# A nanobody against a Morganellaceae tail fiber assembly protein

A tyrosine on a helix, with its broad aromatic ring and polar hydroxyl, was the landmark of the site studied here. It belonged to the target, a tail fiber assembly protein from Morganellaceae (possibly one domain of it), and the binder was a nanobody of 117 residues.

Target sequence: MQLNNFKRYEPENPPDEIKVQYFISEDGTDFYESFNSFTMKYKIGFDENDFVRTMSDDISAIYPDRLSIVDIETLPNDFDINEKWVYKNGKITRYKLTKNELIQQAEQNKFLLMDSANIVINPLQEAVDLDIANEDKKIKLTEWRKYRVLLNRVDVSTALDIEWPQKPV

Starting nanobody: QVQLQESGGGLVQPGGSLRLSCAASGSSFRVFIFGWYRQAPGKQRELVAAINPLPGPQYADSVKGRFTISRDNAKNTVYLQMNSLKPEDTAVYYCTAITTTLKTQYWGQGTQVTVSS

A model of the two together, with the target as the first chain:
């Protein structure tokens, strides 16, 4: 059973004393009147971009506004509502990042690693510049500067199979 | 087409507790909005509590924090847990079921609750 794109509406004769939020599907089906039509174990709400937003074994626990609702007998073995999933063509699958999203994620990771490296390097460099660094600090500075050079050379534009240099101890 | 049967009323001392039950039979239980109304002698019938999936349970101001409405879909039963009862809670309590189209509202026969020393 699937009902698409629920939205708020007001029925012709709502109760005067009982407050109810009403929802109607694209085909004109009232949400509450649809409850018995959802007979499979799991009820899935997904948005206009096909992202799964909610799952329940109880249809009455779903807030349907701006969602399509479908029932399904089984979930993926690793299903976790806190992760990003897509419902399409009767299947729930993990969301796969686009090439541009992968590039953006890699750029952010490179930035965070560069910043982390600078936090380590800057005080070591100051100690060396002031001639107060011991031998261990000079070695550590060299290792971290080498790491930062390799990190800066990482090309994230391929979006796939990025090899990050190993962080020094 | 639903038939409603209340139970659990009776005589209780002030500060006591009662649990009312409303057994529903006939049509599918899940498609109804359920509520409890009460009518004291010489007064108009008033909404006490209602339970629907959205926005969830509702209560009259006079019973908030003391009464709890709930439903058990497996038993086709609606409950009203009444705590810290007061003499002014004395009334006949009615269960009601309302379709979402709200063209039809069904009533139980009522159960007497008396809070007295």
């Amino acid at each position: 059973m699937q009902l698409n794109n629920f939205k708020r509406y007001e029925p012709e004769n709502p109760p005067d004393e009982i407050k109810v939020q009403y929802f109607i599907s694209e085909d004109g089906t009232d949400f509450y009147e649809s409850f018995n039509s959802f007979t499979m174990k799991y009820k899935i709400g997904f948005d206009e971009n096909d992202f799964v937003r909610t799952m329940s074994d109880d249809i009455s626990a779903i807030y349907p506004d701006r969602l399509s609702i479908v029932d399904i007998e089984t979930l993926p073995n690793d299903f976790d509502i806190n992760e990003k999933w897509v419902y399409k063509n009767g299947k729930i699958t993990r969301y796969k990042l686009t090439k541009n999203e992968l590039i953006q994620q890699a750029e952010q990771n490179k930035f965070l690693l560069m910043d982390s490296a600078n936090i380590v390097i800057n005080p070591l460099q100051e100690a060396v510049d002031l001639d107060i660094a011991n031998e261990d600090k000079k070695i550590k500075l060299t290792e971290w500067r080498k790491y930062r050079v390799l990190l800066n050379r990482v090309d994230v534009s391929t979006a796939l199979d990025i090899e990050w240099p190993q962080k020094p101890v | 087409q639903v038939q409603l049967q209340e139970s659990g009323g009776g005589l209780v001392q002030p500060g006591g507790s009662l649990r009312l039950s409303c057994a529903a039979s006939g049509s599918s239980f899940r498609v109804f909005i359920f509520g409890w109304y009460r009518q004291a002698p010489g007064k108009q019938r008033e909404l006490v509590a209602a339970i629907n999936p959205l926005p969830g349970p509702q209560y009259a101001d006079s019973v908030k924090g003391r009464f709890t409405i709930s439903r058990d879909n497996a038993k086709n039963t609606v409950y009203l847990q009444m705590n810290s009862l007061k003499p002014e809670d004395t009334a006949v309590y009615y269960c009601t079921a309302i379709t979402t189209t709200l063209k039809t509202q069904y009533w139980g026969q009522g159960t007497q609750v008396t809070v007295s020393s």

That tyrosine was Y32. Around it the target presented helical F35 and N36, a loop running from P15 to F23, and a stretch from D58 to Y63. Numbering is sequential along each chain, without an antibody scheme. All structures and outcomes were computed, not measured, with each model judged at its interface. Each mutant was compared with the template, the best design up to that point.

## 1. Positions 28 and 54

The first mutant changed S to A at position 28 in CDR1 and L to E at position 54 in CDR2. S28 had hydrogen-bonded to target N36, while L54 packed on target F23 and Y63 and bonded through its backbone to Q21 and Y32. Predicted binding was reduced, and no reliable pose emerged. A lost hydroxyl or a charge among aromatic rings could have been responsible.

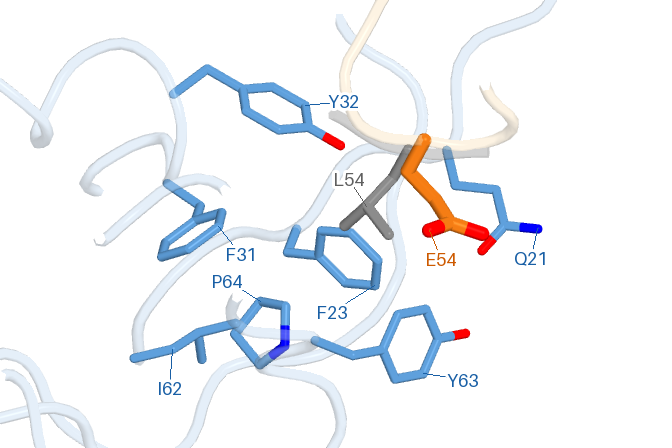
L to E at position 54, with the old side chain gray, the new one orange and target residues, including F23, Y32 and Y63, blue. The close-ups each come from a single predicted structure, whose polar contacts are dashed; some don't hold up in repeat predictions, and the text doesn't count them.

## 2. Positions 50 and 100

A to V at position 50 in CDR2 came with T to N at position 100 in CDR3. A50 had rested on target I18, and T100 had packed on target Y32 and hydrogen-bonded to D30 and E33. The pair ranked worse, with its placement uncertain. Valine may have crowded I18, or asparagine may have lacked the geometry for threonine's bonds.

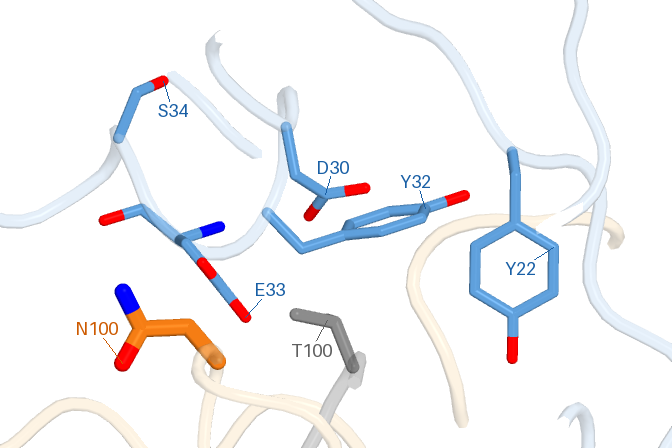
T to N at position 100, overlaid on the template's pose near target D30, Y32 and E33.

## 3. Position 54

L to G at position 54 removed the side chain lying against target F23 and Y63. The result was a large predicted loss and no trustworthy pose. Glycine can still make backbone hydrogen bonds, so the likely costs were lost nonpolar packing and a floppier loop.

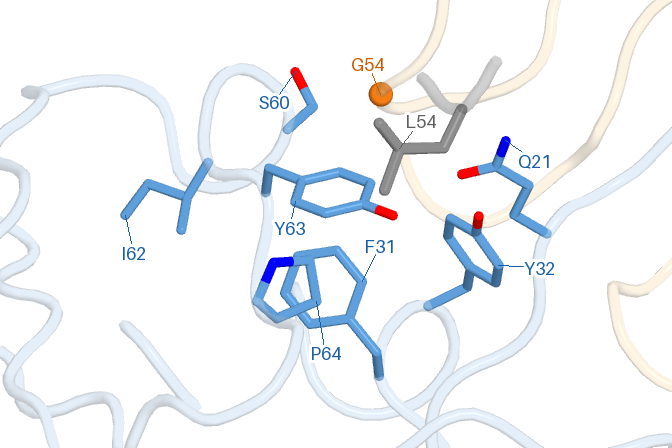
L to G at position 54, superposed on the template's pose beside target Q21, Y32 and Y63.

## 4. Positions 30 and 55

This mutant combined R to K at position 30 in CDR1 with P to A at position 55 in CDR2. R30 had formed a salt bridge with target D58, and P55 had packed on target Q21. The calculation strongly disfavored it and could not place it with confidence. Lysine kept the charge but not arginine's bonding geometry, while alanine gave up proline's backbone restraint; either could have mattered.

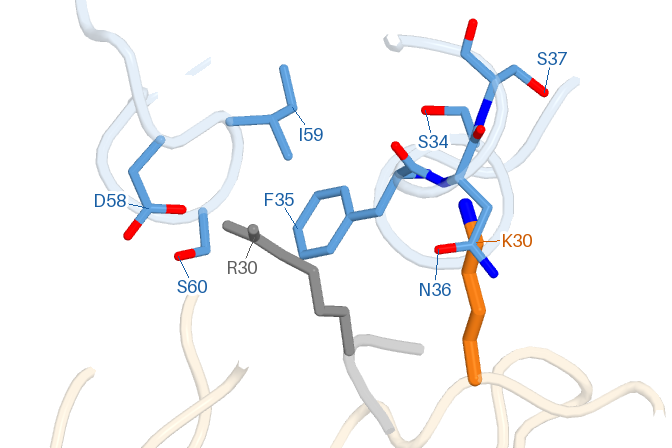
R to K at position 30, laid onto the template's pose near target F35, D58 and S60.

## 5. Position 33

I to A at position 33 shortened a CDR1 side chain that packed on target V20. This was predicted to impair binding, and the pose became uncertain. A lone methyl group probably could not reach the nonpolar surface of the target loop.

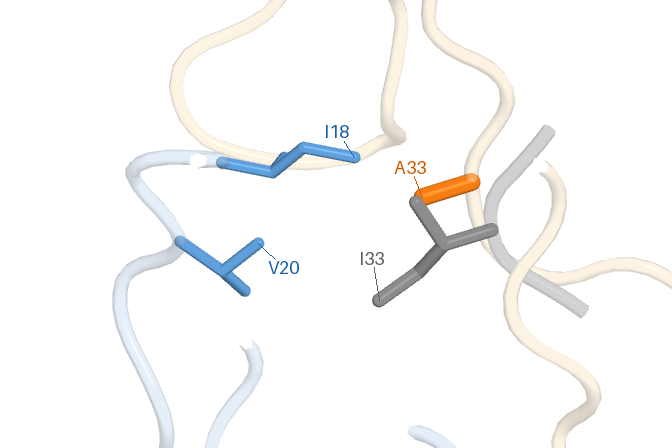
I to A at position 33, with target I18 and V20.

## 6. Positions 30 and 50

R to H at position 30 was paired with A to V at position 50, altering the partners of target D58 and I18, respectively. The mutant ranked worse and gave no dependable pose. Histidine, shorter and mostly neutral, would make a poor salt bridge. However, V50 had now appeared in two disfavored mutants, so crowding there was also plausible.

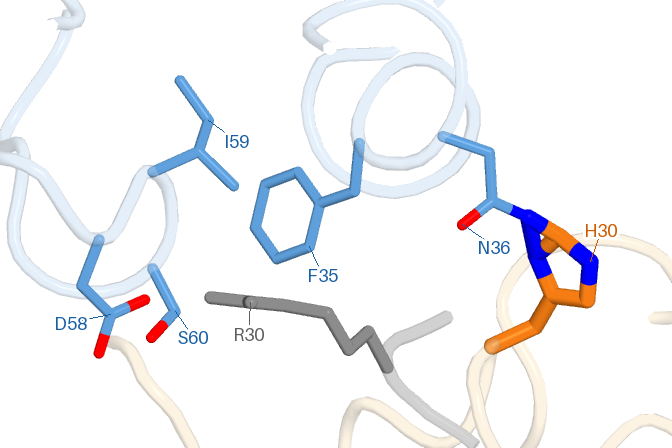
R to H at position 30, near target F35, D58 and S60.

## 7. Positions 98 and 101

Both changes lay in CDR3: I to V at position 98 and T to I at position 101. I98 had only grazed target I18, and T101 had brushed target N13 and E33. A predicted loss followed, with no settled pose. Such light contacts did not explain it.

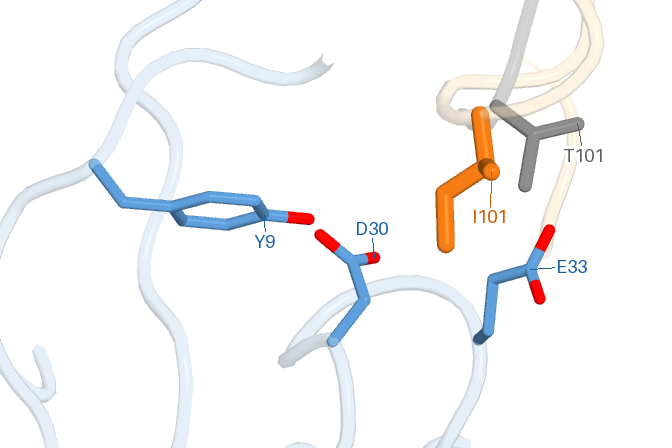
T to I at position 101, with target Y9, D30 and E33.

## 8. Positions 54 and 55

L to F at position 54 and P to G at position 55 altered neighbors that packed on target F23 and Y63, and on Q21, respectively. Predicted binding fell sharply, and the model offered no reliable arrangement. Replacing rigid proline with glycine may have loosened CDR2, so this mutant could not show how phenylalanine would fare alone.

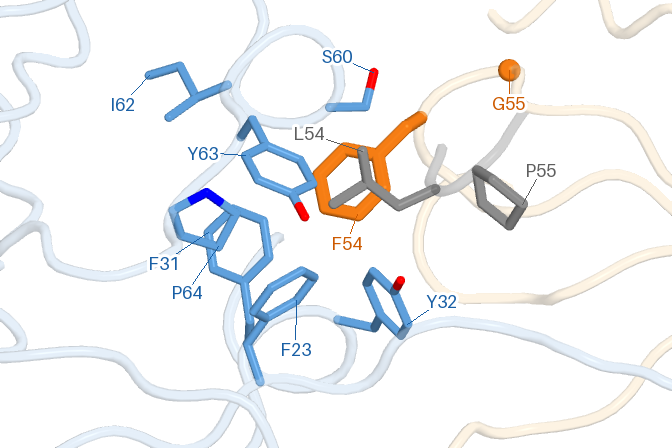
L to F at position 54 and P to G at position 55, near target F23, Y32 and Y63.

## 9. Positions 33 and 53

I to V at position 33 trimmed the residue touching target V20. Alongside it, P to K at position 53 replaced a CDR2 ring nestled against target Y32, F35 and S60. The calculation disfavored the pair and left its docking in doubt. A long, charged chain at a partly aromatic patch seemed the harsher change, although it was not isolated.

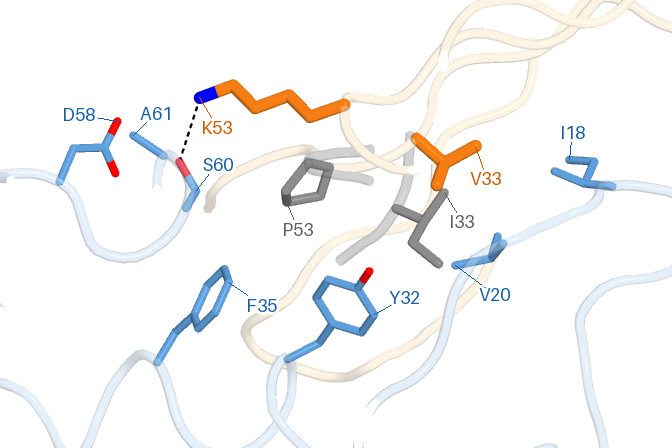
P to K at position 53 and I to V at position 33, with target V20, Y32, F35 and S60.

## 10. Positions 100 and 101

T to M at position 100 and T to Y at position 101 enlarged adjacent CDR3 residues. T100 had bonded to target D30 and E33, whereas T101 had only skimmed N13 and E33. The mutant ranked worse, without a credible pose. Methionine lacked the hydroxyl for those bonds, and tyrosine may have been too bulky.

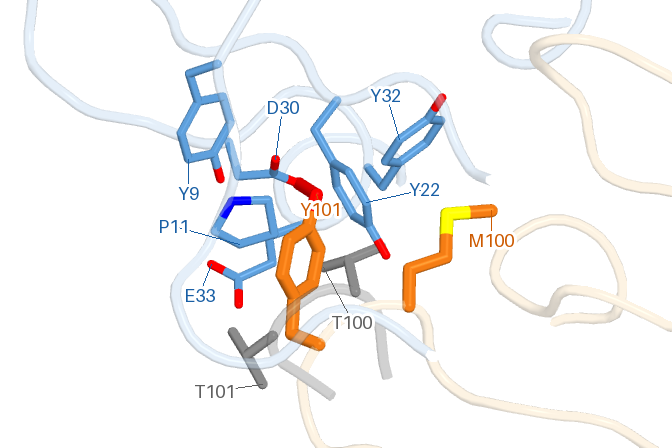
T to M at position 100 and T to Y at position 101, near target D30, Y32 and E33.

## 11. Position 55

P to L at position 55 exchanged the ring against target Q21 for a branched hydrocarbon. It brought a large predicted loss and an unresolved pose. Every mutant lacking P55 had now fallen far behind, and this one isolated the position. Proline probably held the loop in shape so that residue 54 could meet the target.

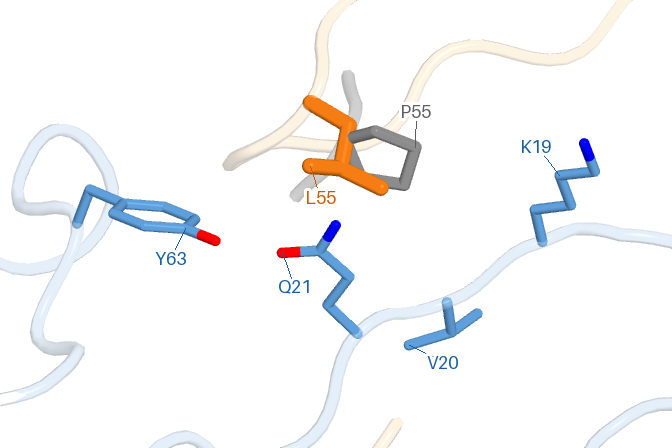
P to L at position 55, with target K19, V20, Q21 and Y63.

## 12. Position 31

V to I at position 31 lengthened a CDR1 residue in faint contact with target Y32, F35 and N36. Predicted binding was essentially unchanged, and the change was not kept. I31 packed on target E33, and binder T101 gained packing and a backbone hydrogen bond there. Binder L102, however, left target N13, P14 and P15, so gains and losses may have canceled.

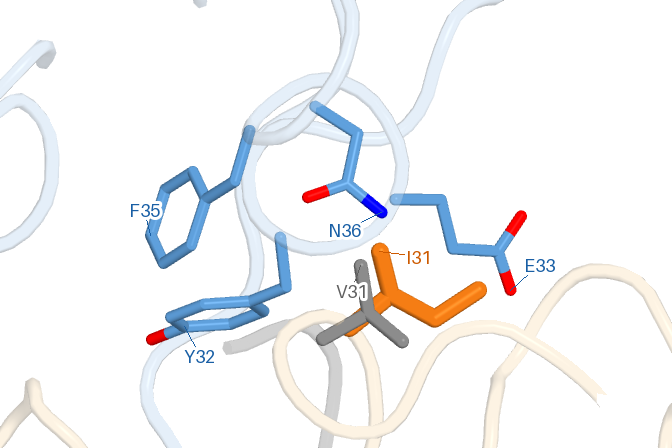
V to I at position 31, beside target Y32, E33, F35 and N36.

## 13. Positions 52 and 53

In CDR2, N to Q at position 52 accompanied P to K at position 53. N52 had hydrogen-bonded to the backbone of target K19, and P53 had packed on target Y32, F35 and S60. The pair was predicted to impair binding, and its placement was unreliable. Glutamine may have overshot the backbone, though K53 again offered a sufficient explanation.

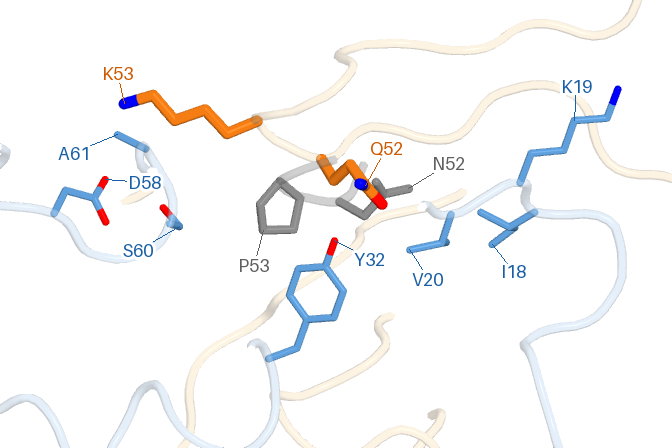
N to Q at position 52 and P to K at position 53, with target K19, Y32 and S60.

## 14. Positions 28 and 33

S to G at position 28 and I to Q at position 33 changed the partners of target N36 and V20, respectively. This mutant ranked far worse and produced no convincing pose. A polar amide probably suited the nonpolar V20 poorly, and glycine may have added unwanted flexibility to CDR1.

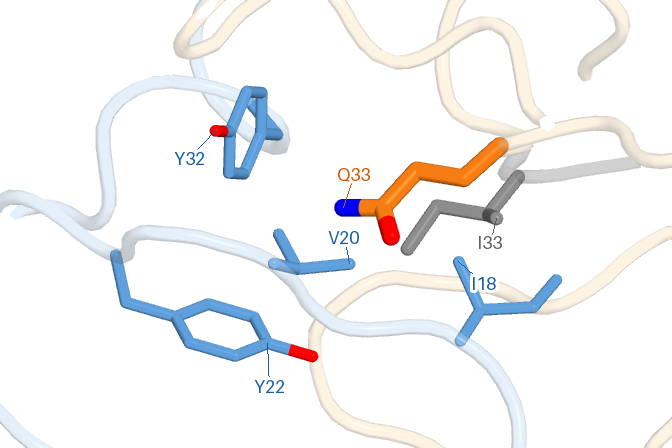
I to Q at position 33, near target I18, V20, Y22 and Y32.

## 15. Position 54

L to W at position 54 put an indole in place of the leucine against target F23 and Y63. The outcome was a large predicted gain, and this mutant became the template.

W54 kept that packing and the backbone bonds to target Q21 and Y32. It also packed on target I62 and hydrogen-bonded to its backbone, while binder T101 gained packing on target E33. The indole probably filled the aromatic site more fully and supplied an NH donor, which leucine and phenylalanine side chains lack.

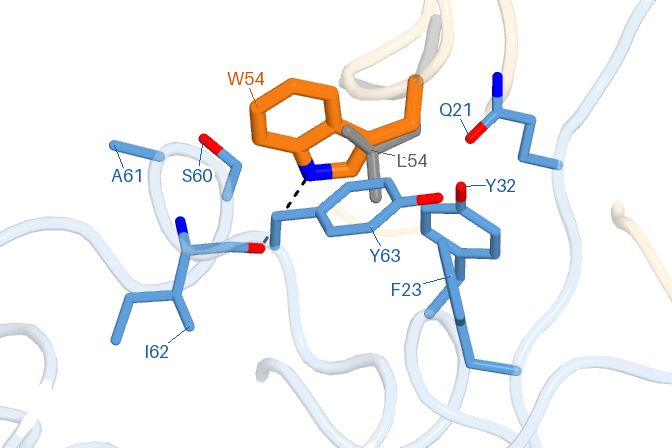
L to W at position 54, among target Q21, F23, Y32, I62 and Y63.

## 16. Positions 32 and 101

On the W54 template, F to L at position 32 in CDR1 came with T to S at position 101. Binder F32 had made no persistent target contact, while T101 now packed on target D30 and E33 and hydrogen-bonded to E33. Predicted binding improved, and both changes were carried forward.

Binder L32 packed on target Y32, and S101 only grazed E33. Binder L102 gained contact with target Y32, and T100 took up packing on target F35 as P53 lost it. Binder S28 lost its bond to target N36, and framework Y37 switched its hydrogen bond from target E17 to the backbone of D16. The smaller side chains may have let the loops resettle around the target helix, but neither change could be credited alone.

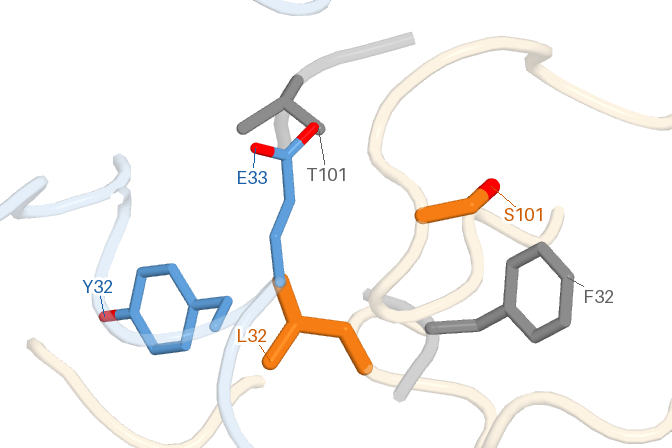
F to L at position 32 and T to S at position 101, with the old binder laid onto the new pose beside target Y32 and E33.

## 17. Positions 30 and 33

R to F at position 30 was combined with I to V at position 33. In this template, R30 formed a salt bridge with target D58 and a hydrogen bond to S60, and I33 packed on target I18. The mutant ranked about the same, so the template stayed.

F30 packed on target F35 and S60, and V33 still reached I18. Binder Y37 returned to target E17, and T100 replaced L102 against target Y32. Aromatic packing may have compensated for the salt bridge, which appeared dispensable in this setting.

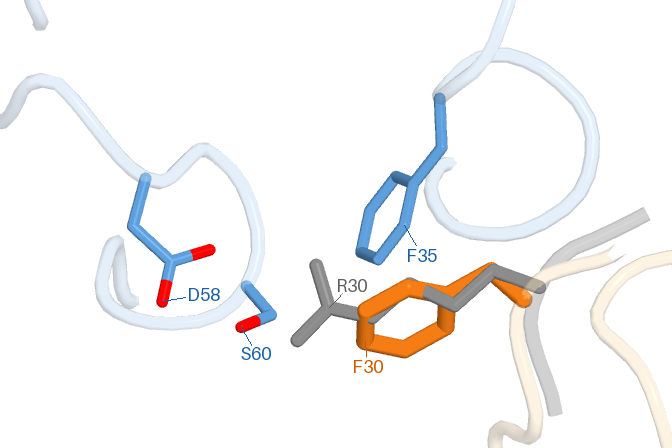
R to F at position 30, with target F35, D58 and S60.

## 18. Position 58

Q to K at position 58 replaced a CDR2 residue that packed on target I18 and K19 and hydrogen-bonded to the K19 backbone. The calculation strongly disfavored it. K58 made only glancing contact with target E17. Binder L47 lost its packing on E17, Y37 shifted its bond from target D16 to E17, and N52 gained packing on target V20. Lysine probably could not reproduce the amide's fit, and its charge may have been unwelcome beside target K19.

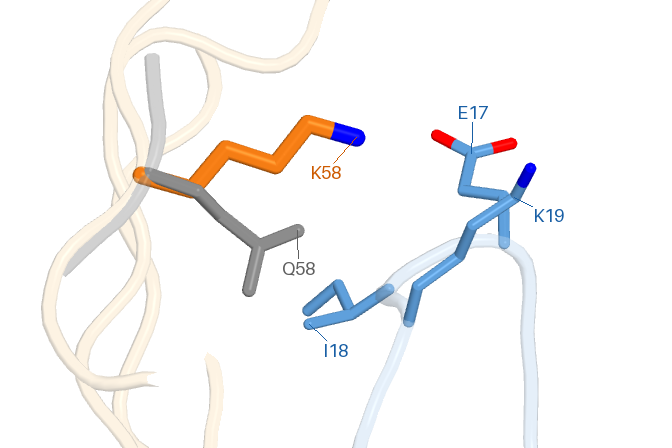
Q to K at position 58, near target E17, I18 and K19.

## What this target wants from a binder

The best design was mutant 16, which carried L32, W54 and S101. It ranked far better than the starting nanobody, and its interface was predicted with confidence.

Final nanobody: QVQLQESGGGLVQPGGSLRLSCAASGSSFRVLIFGWYRQAPGKQRELVAAINPWPGPQYADSVKGRFTISRDNAKNTVYLQMNSLKPEDTAVYYCTAITTSLKTQYWGQGTQVTVSS

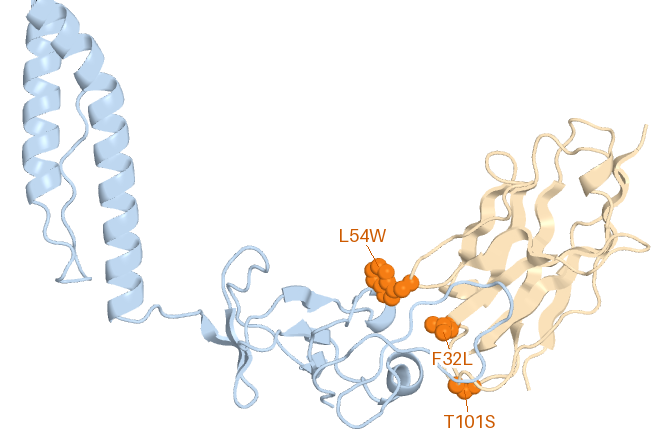
The final complex, with the target pale blue, the binder pale orange and side chains that differ from the start as orange spheres.

The predictions favored an interface anchored by CDR2. Tryptophan suited position 54, where it packed among target Q21, F23, I62 and Y63 and bonded to the backbone. Proline was preferred beside it at 55, and probably at 53. The neutral amides Q58 and N52 bonded to the backbone of target K19, with firmer evidence for Q58.

Target I18 drew nonpolar side chains: isoleucine or possibly valine at binder position 33, together with L47 and A50. Leucine at 32, against target Y32, was favored jointly with serine at 101. Position 30 accommodated arginine, or phenylalanine when accompanied by V33.

The clearest changes to avoid, by these calculations, were glycine at 54, leucine at 55, lysine at 58 and alanine at 33. Charge at 53 or 54, valine at 50, glutamine at 33 and larger residues at 100 or 101 were also suspect, though they were disfavored only in combination with other changes.